Shaping a minibinder against a HEPN domain protein

A tryptophan near the end of the target's chain offers a broad aromatic surface at a site otherwise built largely from alanine-rich helices, charged side chains and loops. The target is a HEPN domain-containing protein from Actinomycetota, and the sequence used may be just one domain of it.

Target sequence: MADEMAERAAEEDAGRAALAILAAHATLEAVVNELGAEAIGSFNYRARFLPKWHDLCERTIGRQLETASDLERIQALRDAIVGYRGDPERLDRRSTSPPPEPPGEIGAEDASWAVETARGVIAEFHRAAGRDAPGWL

Starting binder, 88 residues: MKKIKKRKLLSGAFIDLIELLEEYYSSEFAKKALKIAEKLSKNSGNIDLKKLAKKLIVIEDNAKNLEEEPEEFIEALDELVEEAEEEK

Predicted starting complex, target first:
């Protein structure tokens, strides 16, 4: 009885943490798309997440962010949650497999990290670009 | 290969909806998405995932049928999170 309730609670906590990570990643996707479209005349908002951030940084501040590895990590967390989706042209569900996802527990610490990382990346980019951070951070 | 691990974390339909919404963007979407991410991260264990999942499935169906703006979906999700917090 107590063990079953603890297992159910842990699954629910992992589910909420996963949703938080997906939402934090979506925040970073929306930011790079808006800033990229603003700064780059031929910006392809449908390109992959990491190349978009790399292009934005290279074209606007001339270097990568100190938090560039955090962008890689949050993308890896997002990919682990949604599986083998590294190609944005693939929007449907698939039963055929990419490589196995790493075994993993996703919990509140991962979710807190993802939220703070999204804030930190956005703030660092704006600071490096000589701009005020968005008020809604 | 089946996506059994994905079903333990989130329903496949919800994952597909999140992937679709990543194609729609604005600073308003980013603002709301971060607000939702913060609330979810702080309230792990306080949100009824079954109730949330039911609401998200309905919103997903409406979005697919109406080509809804992502901002309306995020506002509905934010309301669901607030309702779950008030119930607890």
């Amino acid at each position: 009885m107590a063990d079953e309730m603890a297992e159910r609670a842990a699954e629910e906590d992992a589910g909420r943490a996963a949703l938080a990570i997906l939402a934090a990643h979506a925040t970073l996707e929306a930011v790079v798309n808006e800033l990229g479209a603003e700064a780059i005349g031929s910006f392809n908002y449908r390109a992959r997440f990491l190349p978009k951030w790399h292009d934005l940084c290279e074209r606007t501040i001339g270097r990568q962010l100190e938090t560039a590895s955090d962008l890689e990590r949050i993308q890896a967390l997002r990919d682990a949650i949604v599986g083998y989706r590294g190609d944005p042209e693939r929007l449907d569900r698939r039963s055929t497999s990419p490589p196995p996802e790493p075994p993993g527990e996703i919990g509140a610490e991962d979710a807190s990290w993802a939220v703070e990382t999204a804030r930190g990346v956005i703030a660092e980019f704006h600071r490096a670009a000589g701009r005020d951070a968005p008020g809604w951070l | 290969m089946k996506k059994i691990k994905k079903r333990k974390l989130l329903s496949g339909a919800f994952i597909d909806l999140i992937e679709l919404l990543e194609e729609y963007y604005s600073s308003e979407f980013a603002k709301k998405a971060l607000k939702i991410a913060e609330k979810l991260s702080k309230n792990s264990g306080n949100i009824d995932l079954k109730k949330l999942a039911k609401k998200l499935i309905v919103i997903e169906d409406n979005a697919k049928n109406l080509e809804e703006e992502p901002e309306e979906f995020i506002e509905a999700l934010d309301e669901l999170v607030e309702e779950a917090e008030e119930e607890k």

All structures and outcomes here come from computation, not measurement. Each trial mutates the parent, meaning the best design so far, and only a variant that scores above the parent replaces it.

Trial 1 changes binder F to L at position 14 and I to A at position 47, and scores below the parent. In the parent, F14 in the first helix rests on target L19, while loop residue I47 lies against target R16 and makes a backbone hydrogen bond to it. The variant cannot be placed reliably, perhaps because both mutations remove nonpolar surface.

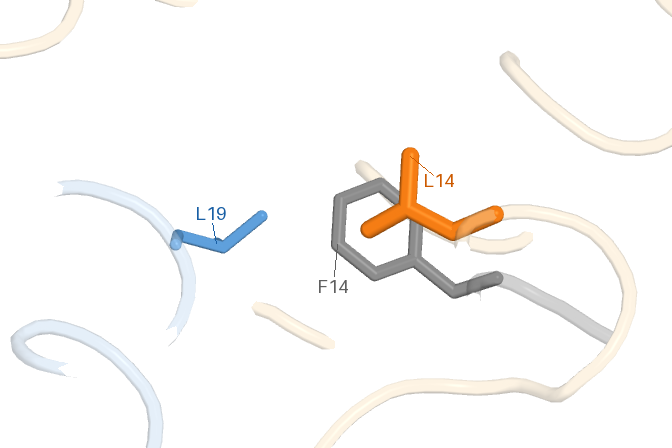
F to L at position 14 beside target L19, with the old side chain gray, the new one orange and target residues blue. The close-ups each come from a single predicted structure, whose polar contacts are dashed; only those that persist from model to model count as bonds in the text.

Trial 2 makes M to Q at position 1, K to M at position 3, D to Q at position 16 and A to T at position 33. The set is predicted to be harmless, but brings no gain. Binder Q16 loses the salt bridges to target R85 and R93, while T33 reaches target A23 and A26 as well as T27. These changes may offset each other.

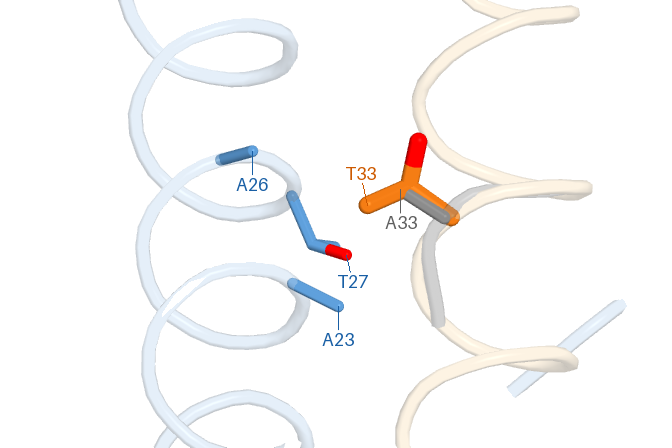
A to T at position 33, with target A23, A26 and T27.

Trial 3 combines Y to D at position 25, A to R at position 33 and L to V at position 49. Computed binding goes down, and no dependable complex emerges. The parent's A33 sits against target T27, where a long, charged arginine may not fit. Its Y25 covers target A30, N33, E34 and Y45, and its L49 meets target E12, G15 and R16, so lost packing could also contribute.

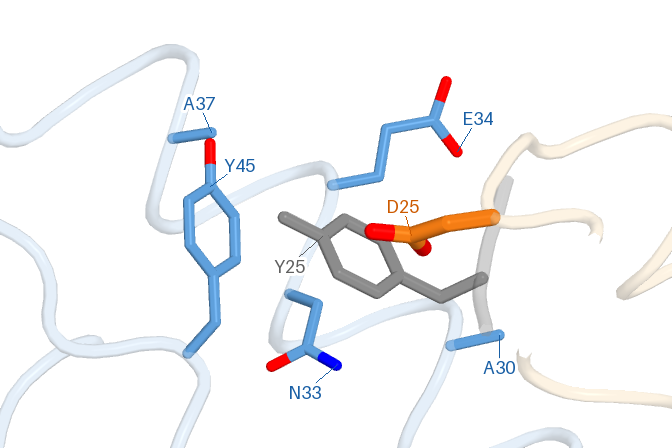
Y to D at position 25, with target A30, N33, E34 and Y45.

Trial 4, F to K at position 14 with S to R at position 44, is predicted to be damaging. The binding arrangement becomes uncertain. Lysine puts a charge where the binder's phenyl ring met target L19, and the new arginine lies near target R16, so either poor nonpolar packing or repulsion is plausible.

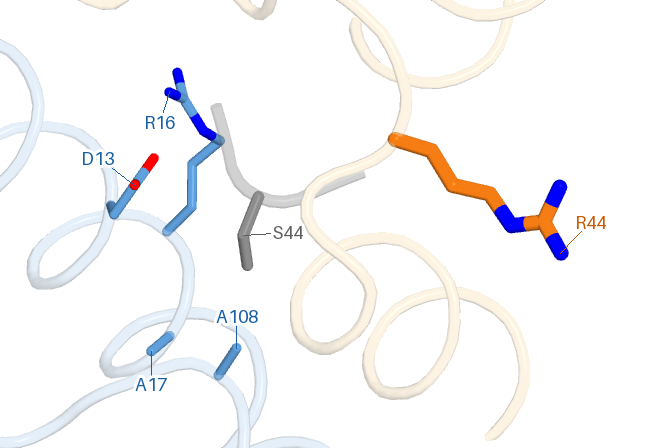
S to R at position 44, overlaid on the parent's pose near target D13 and R16.

Trial 5 changes L to V at position 20 and L to D at position 34, and the variant is predicted to bind more weakly. Binder L20 has no lasting target contact, but L34, in the second helix, nestles against target T27, W136 and L137. Burying a carboxylate there would cost its hydration, a likely reason that the model finds no convincing fit.

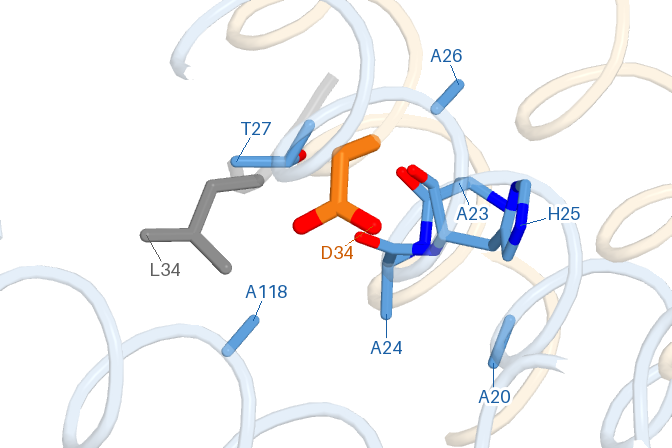
L to D at position 34, overlaid on the parent's pose with target A23, A24, T27 and A118.

Trial 6 pairs F to W at position 14 with S to R at position 26, and scores below the parent. Tryptophan may be too bulky beside target L19, or arginine may disturb a binder loop that only grazes target A30 and E34. Without a reliable structure, the cause remains open.

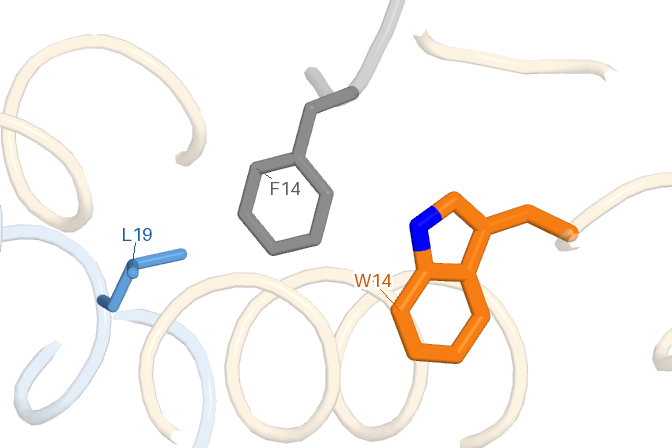
F to W at position 14, overlaid on the parent's pose beside target L19.

Trial 7 makes E to F at position 23 and Y to S at position 24. Computed binding goes up, and both are carried forward. The binder shifts, giving up the salt bridge from its E23 to target R46, while S24 gains a backbone hydrogen bond to target N33. The smaller residue may let the loop settle closer, though neither mutation is tested alone.

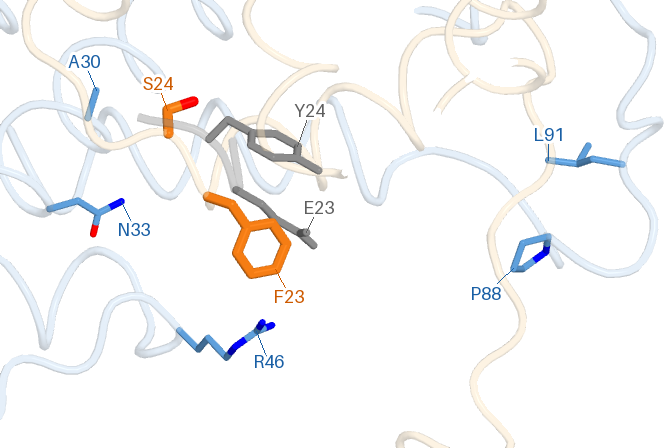
E to F at position 23 and Y to S at position 24, with target A30, N33 and R46.

Trial 8 introduces K to I at position 31, G to E at position 45 and K to L at position 54. It scores far below the parent and has no trustworthy placement. The parent's K31 and K54 lean on target W136 and T96, respectively, and its G45 makes a backbone hydrogen bond to target R16. Glycine permits unusual backbone angles, so replacing it may distort that loop.

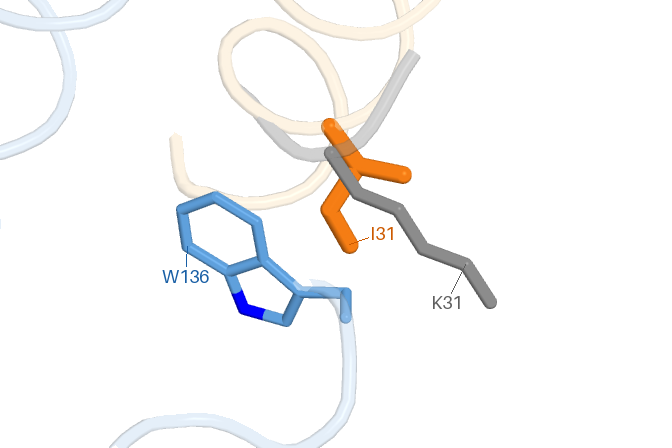
K to I at position 31, beside target W136.

Trial 9 changes L to H at position 17, Y to S at position 25 and N to S at position 43. The combination is predicted to be helpful and becomes the parent. Binder H17 makes no steady contact, and S25 keeps target N33 but loses Y45. As the binder shifts, its S43 gains a backbone hydrogen bond to target R16, and its I47 and L49 reach target L19. Better seating of this region may explain the gain.

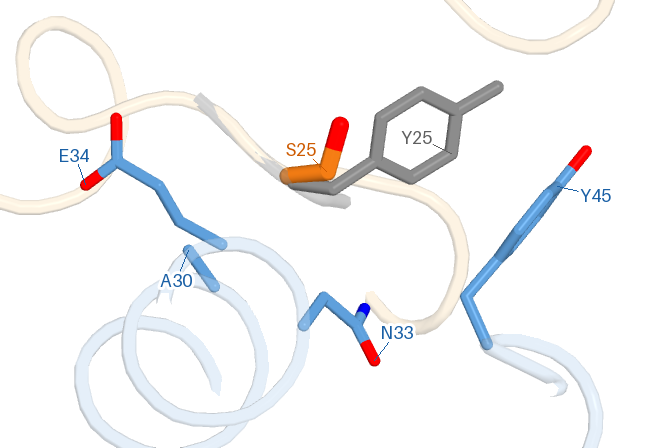
Y to S at position 25, with target A30, N33, E34 and Y45.

Trial 10, E to P at position 38 with L to K at position 49, is predicted to be very harmful. Proline removes the side chain that pairs with target R119 and may break the binder's second helix. Lysine brings charge to a nonpolar contact with target L19. Either could explain why no credible complex is found.

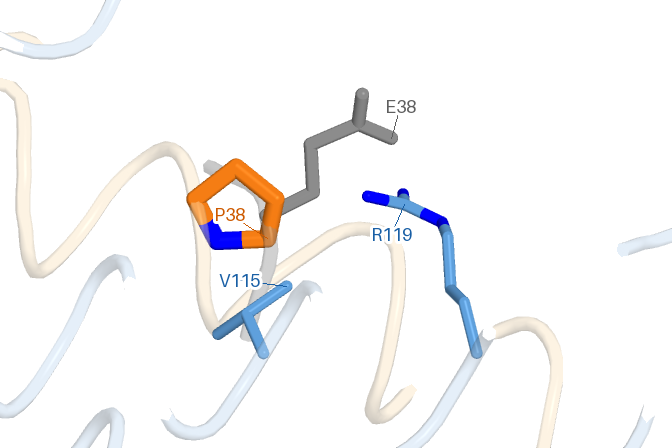
E to P at position 38, with target V115 and R119.

Trial 11 makes K to N at position 6, I to Y at position 15, E to Y at position 19 and L to Y at position 34. It scores about level with the parent, which stays. Binder Y34 keeps the leucine's contacts and adds target V115 and R119, suggesting room for a ring. The salt bridge from binder E38 to target R119 disappears, possibly cancelling the benefit.

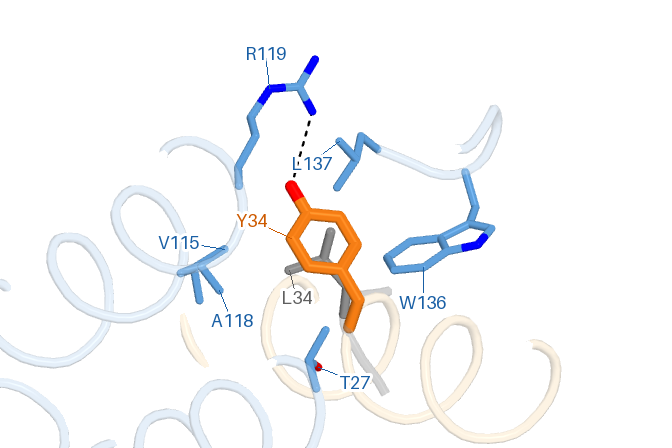
L to Y at position 34, with target T27, V115, R119, W136 and L137.

Trial 12 changes I to F at position 18 and S to E at position 44. Computed binding holds about steady, and neither is kept. Binder F18 retains target L22 and trades V82 for L19. Binder L10 also reaches that leucine while I47 and L49 leave it, so packing seems merely redistributed.

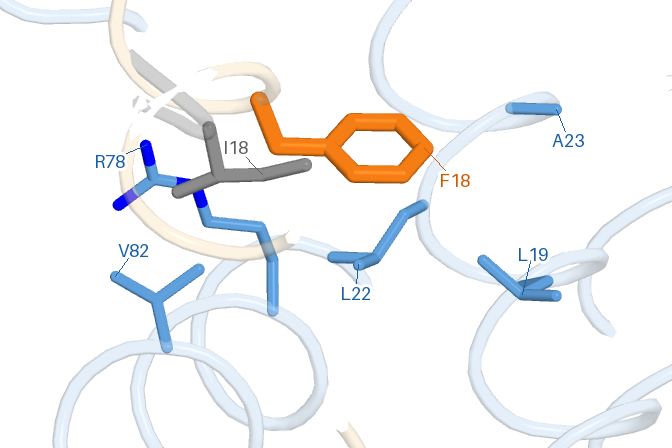
I to F at position 18, with target L19, L22 and V82.

Trial 13 combines K to H at position 6, K to L at position 31, A to G at position 33 and E to D at position 38. The variant is predicted to bind more weakly. In the shifted complex, binder L31 still meets target W136, but G33 only brushes target A23 and T27. Binder D38 lacks the salt bridge to target R119 and sits near the negative target E116. Lost packing and repulsion probably matter more than the faint contacts at binder position 6.

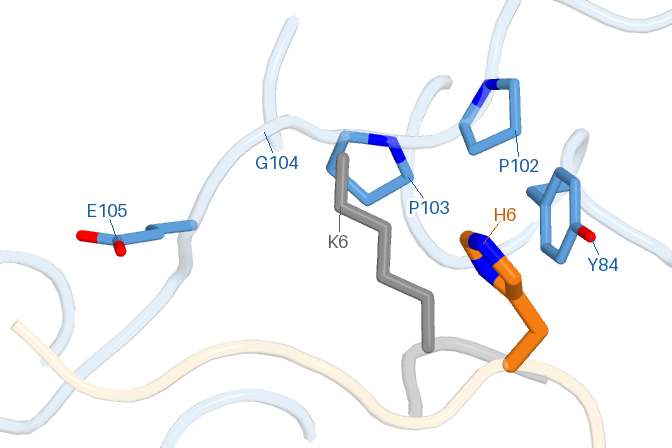
K to H at position 6, with target Y84, P102 and G104.

Trial 14 makes L to F at position 9 and L to E at position 40, and computed binding goes down sharply. The parent's L9 hardly reaches the target, whereas its L40 lies across target R16, L19 and A20. The variant has no reliable fit, and a charge on that largely nonpolar patch is the likelier cause.

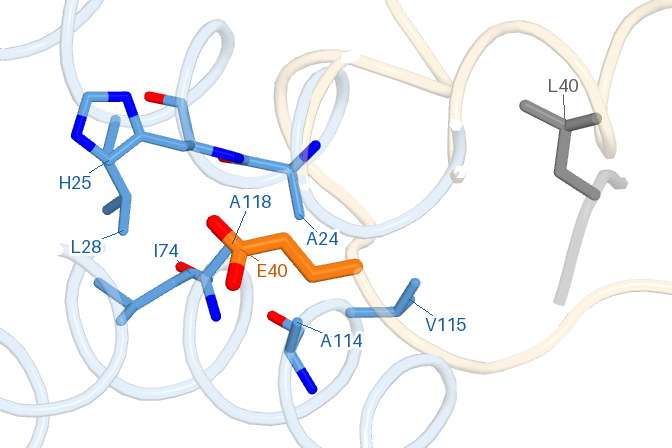
L to E at position 40, overlaid on the parent's pose with target A24, H25, L28 and V115.

Trial 15, K to F at position 8 with S to K at position 27, is predicted to be tolerated, leaving the parent in place. Binder position 8 has no steady contact either way. The binder shifts, and its K27 keeps the backbone hydrogen bond to target E34 but loses the one made by the serine hydroxyl, which therefore appears dispensable.

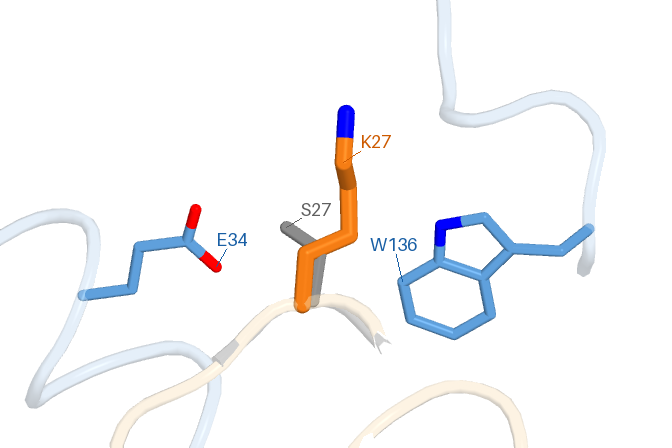
S to K at position 27, with target E34 and W136.

Trial 16 changes I to V at position 36 and I to L at position 47. It scores above the parent and replaces it. Binder V36 makes no lasting target contact, and L47 rests on target R16 instead of L19. Binder N46 and L49 lose packing on target E12 and L19, so the contacts do not readily explain the gain.

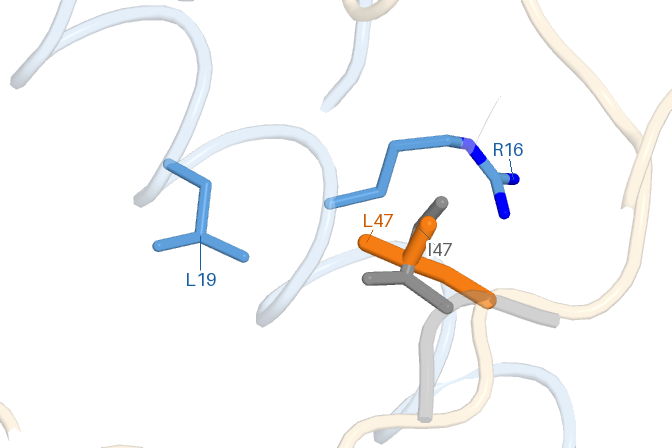
I to L at position 47, with target R16 and L19.

Trial 17 introduces E to D at position 22, S to D at position 25, F to N at position 29 and L to Y at position 47. Together they are predicted to be severely damaging, with no dependable complex. The binder's shorter D22 may fail to reach target R78, and its D25 adds negative charge near target E34. Its N29 lacks the ring that covered target A26 and A30, while Y47 may crowd target R16.

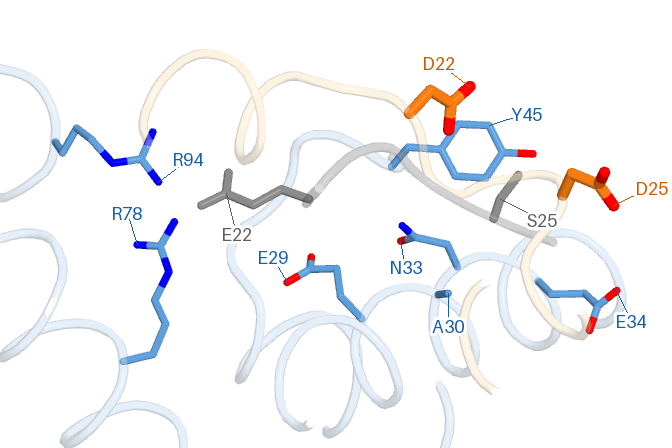
E to D at position 22 and S to D at position 25, overlaid on the parent's pose with target E29, N33, E34 and R78.

Trial 18 makes L to T at position 9, A to S at position 33, L to F at position 34 and S to E at position 44. The set is predicted to be advantageous and is kept. Binder F34 preserves the leucine's contacts and adds target V115, A118 and R119, while S33 hydrogen-bonds to the backbone of target A23. Binder T9 meets target A14, nearby S11 engages the target loop from S95 to S97, and E44 remains peripheral. Fuller packing and new hydrogen bonds may both contribute, but no mutation is isolated.

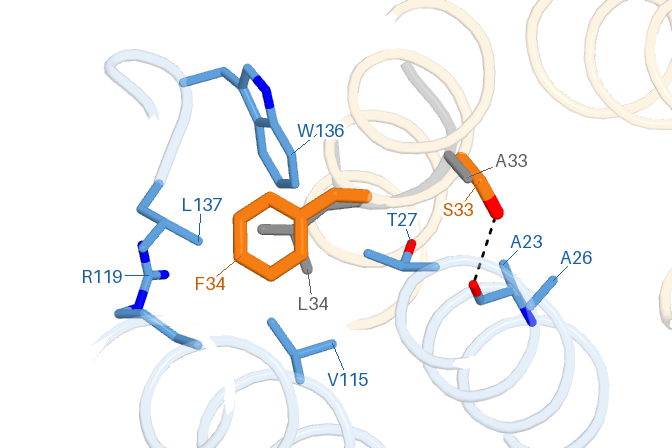
L to F at position 34 and A to S at position 33, with target A23, T27, V115, R119 and W136.

This variant is the best overall and scores far above the start, with a confidently predicted interface. It carries the mutations of trials 7, 9, 16 and 18.

Final binder: MKKIKKRKTLSGAFIDHIELLEFSSSSEFAKKSFKVAEKLSKSEGNLDLKKLAKKLIVIEDNAKNLEEEPEEFIEALDELVEEAEEEK

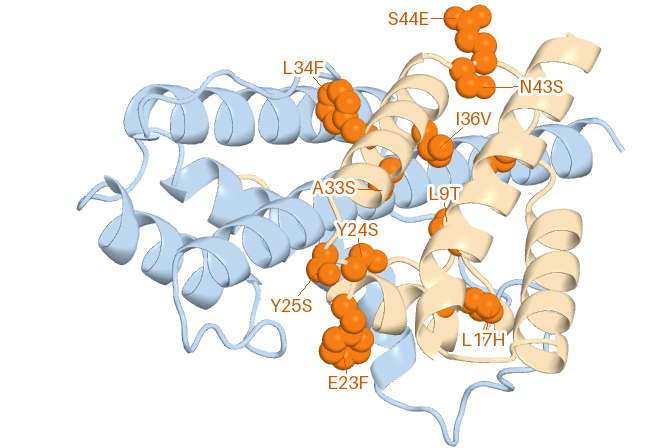
The final complex, with the target pale blue, the binder pale orange and side chains that differ from the start as orange spheres.

The predictions favor a binder whose second helix lays a mostly nonpolar face on the target, although grouped mutations make each preference an inference. Binder position 34 suits a large hydrophobic residue, such as phenylalanine, against target T27, V115, W136 and L137. Position 33 suits a small one: alanine, serine or threonine. Around target L19 and R16, the favored binder residues are F14, L40 and L47, with S43 and G45 supplying backbone hydrogen bonds. Serines at binder positions 24 and 25 fit beside target N33, and glutamates at 22 and 38 pair with target R78 and R119.

The predictions disfavor designs with charge at binder positions 14, 34, 40 or 49, aspartate at 25, arginine or glycine at 33, or replacements for the glutamates at 22 and 38 or the glycine at 45.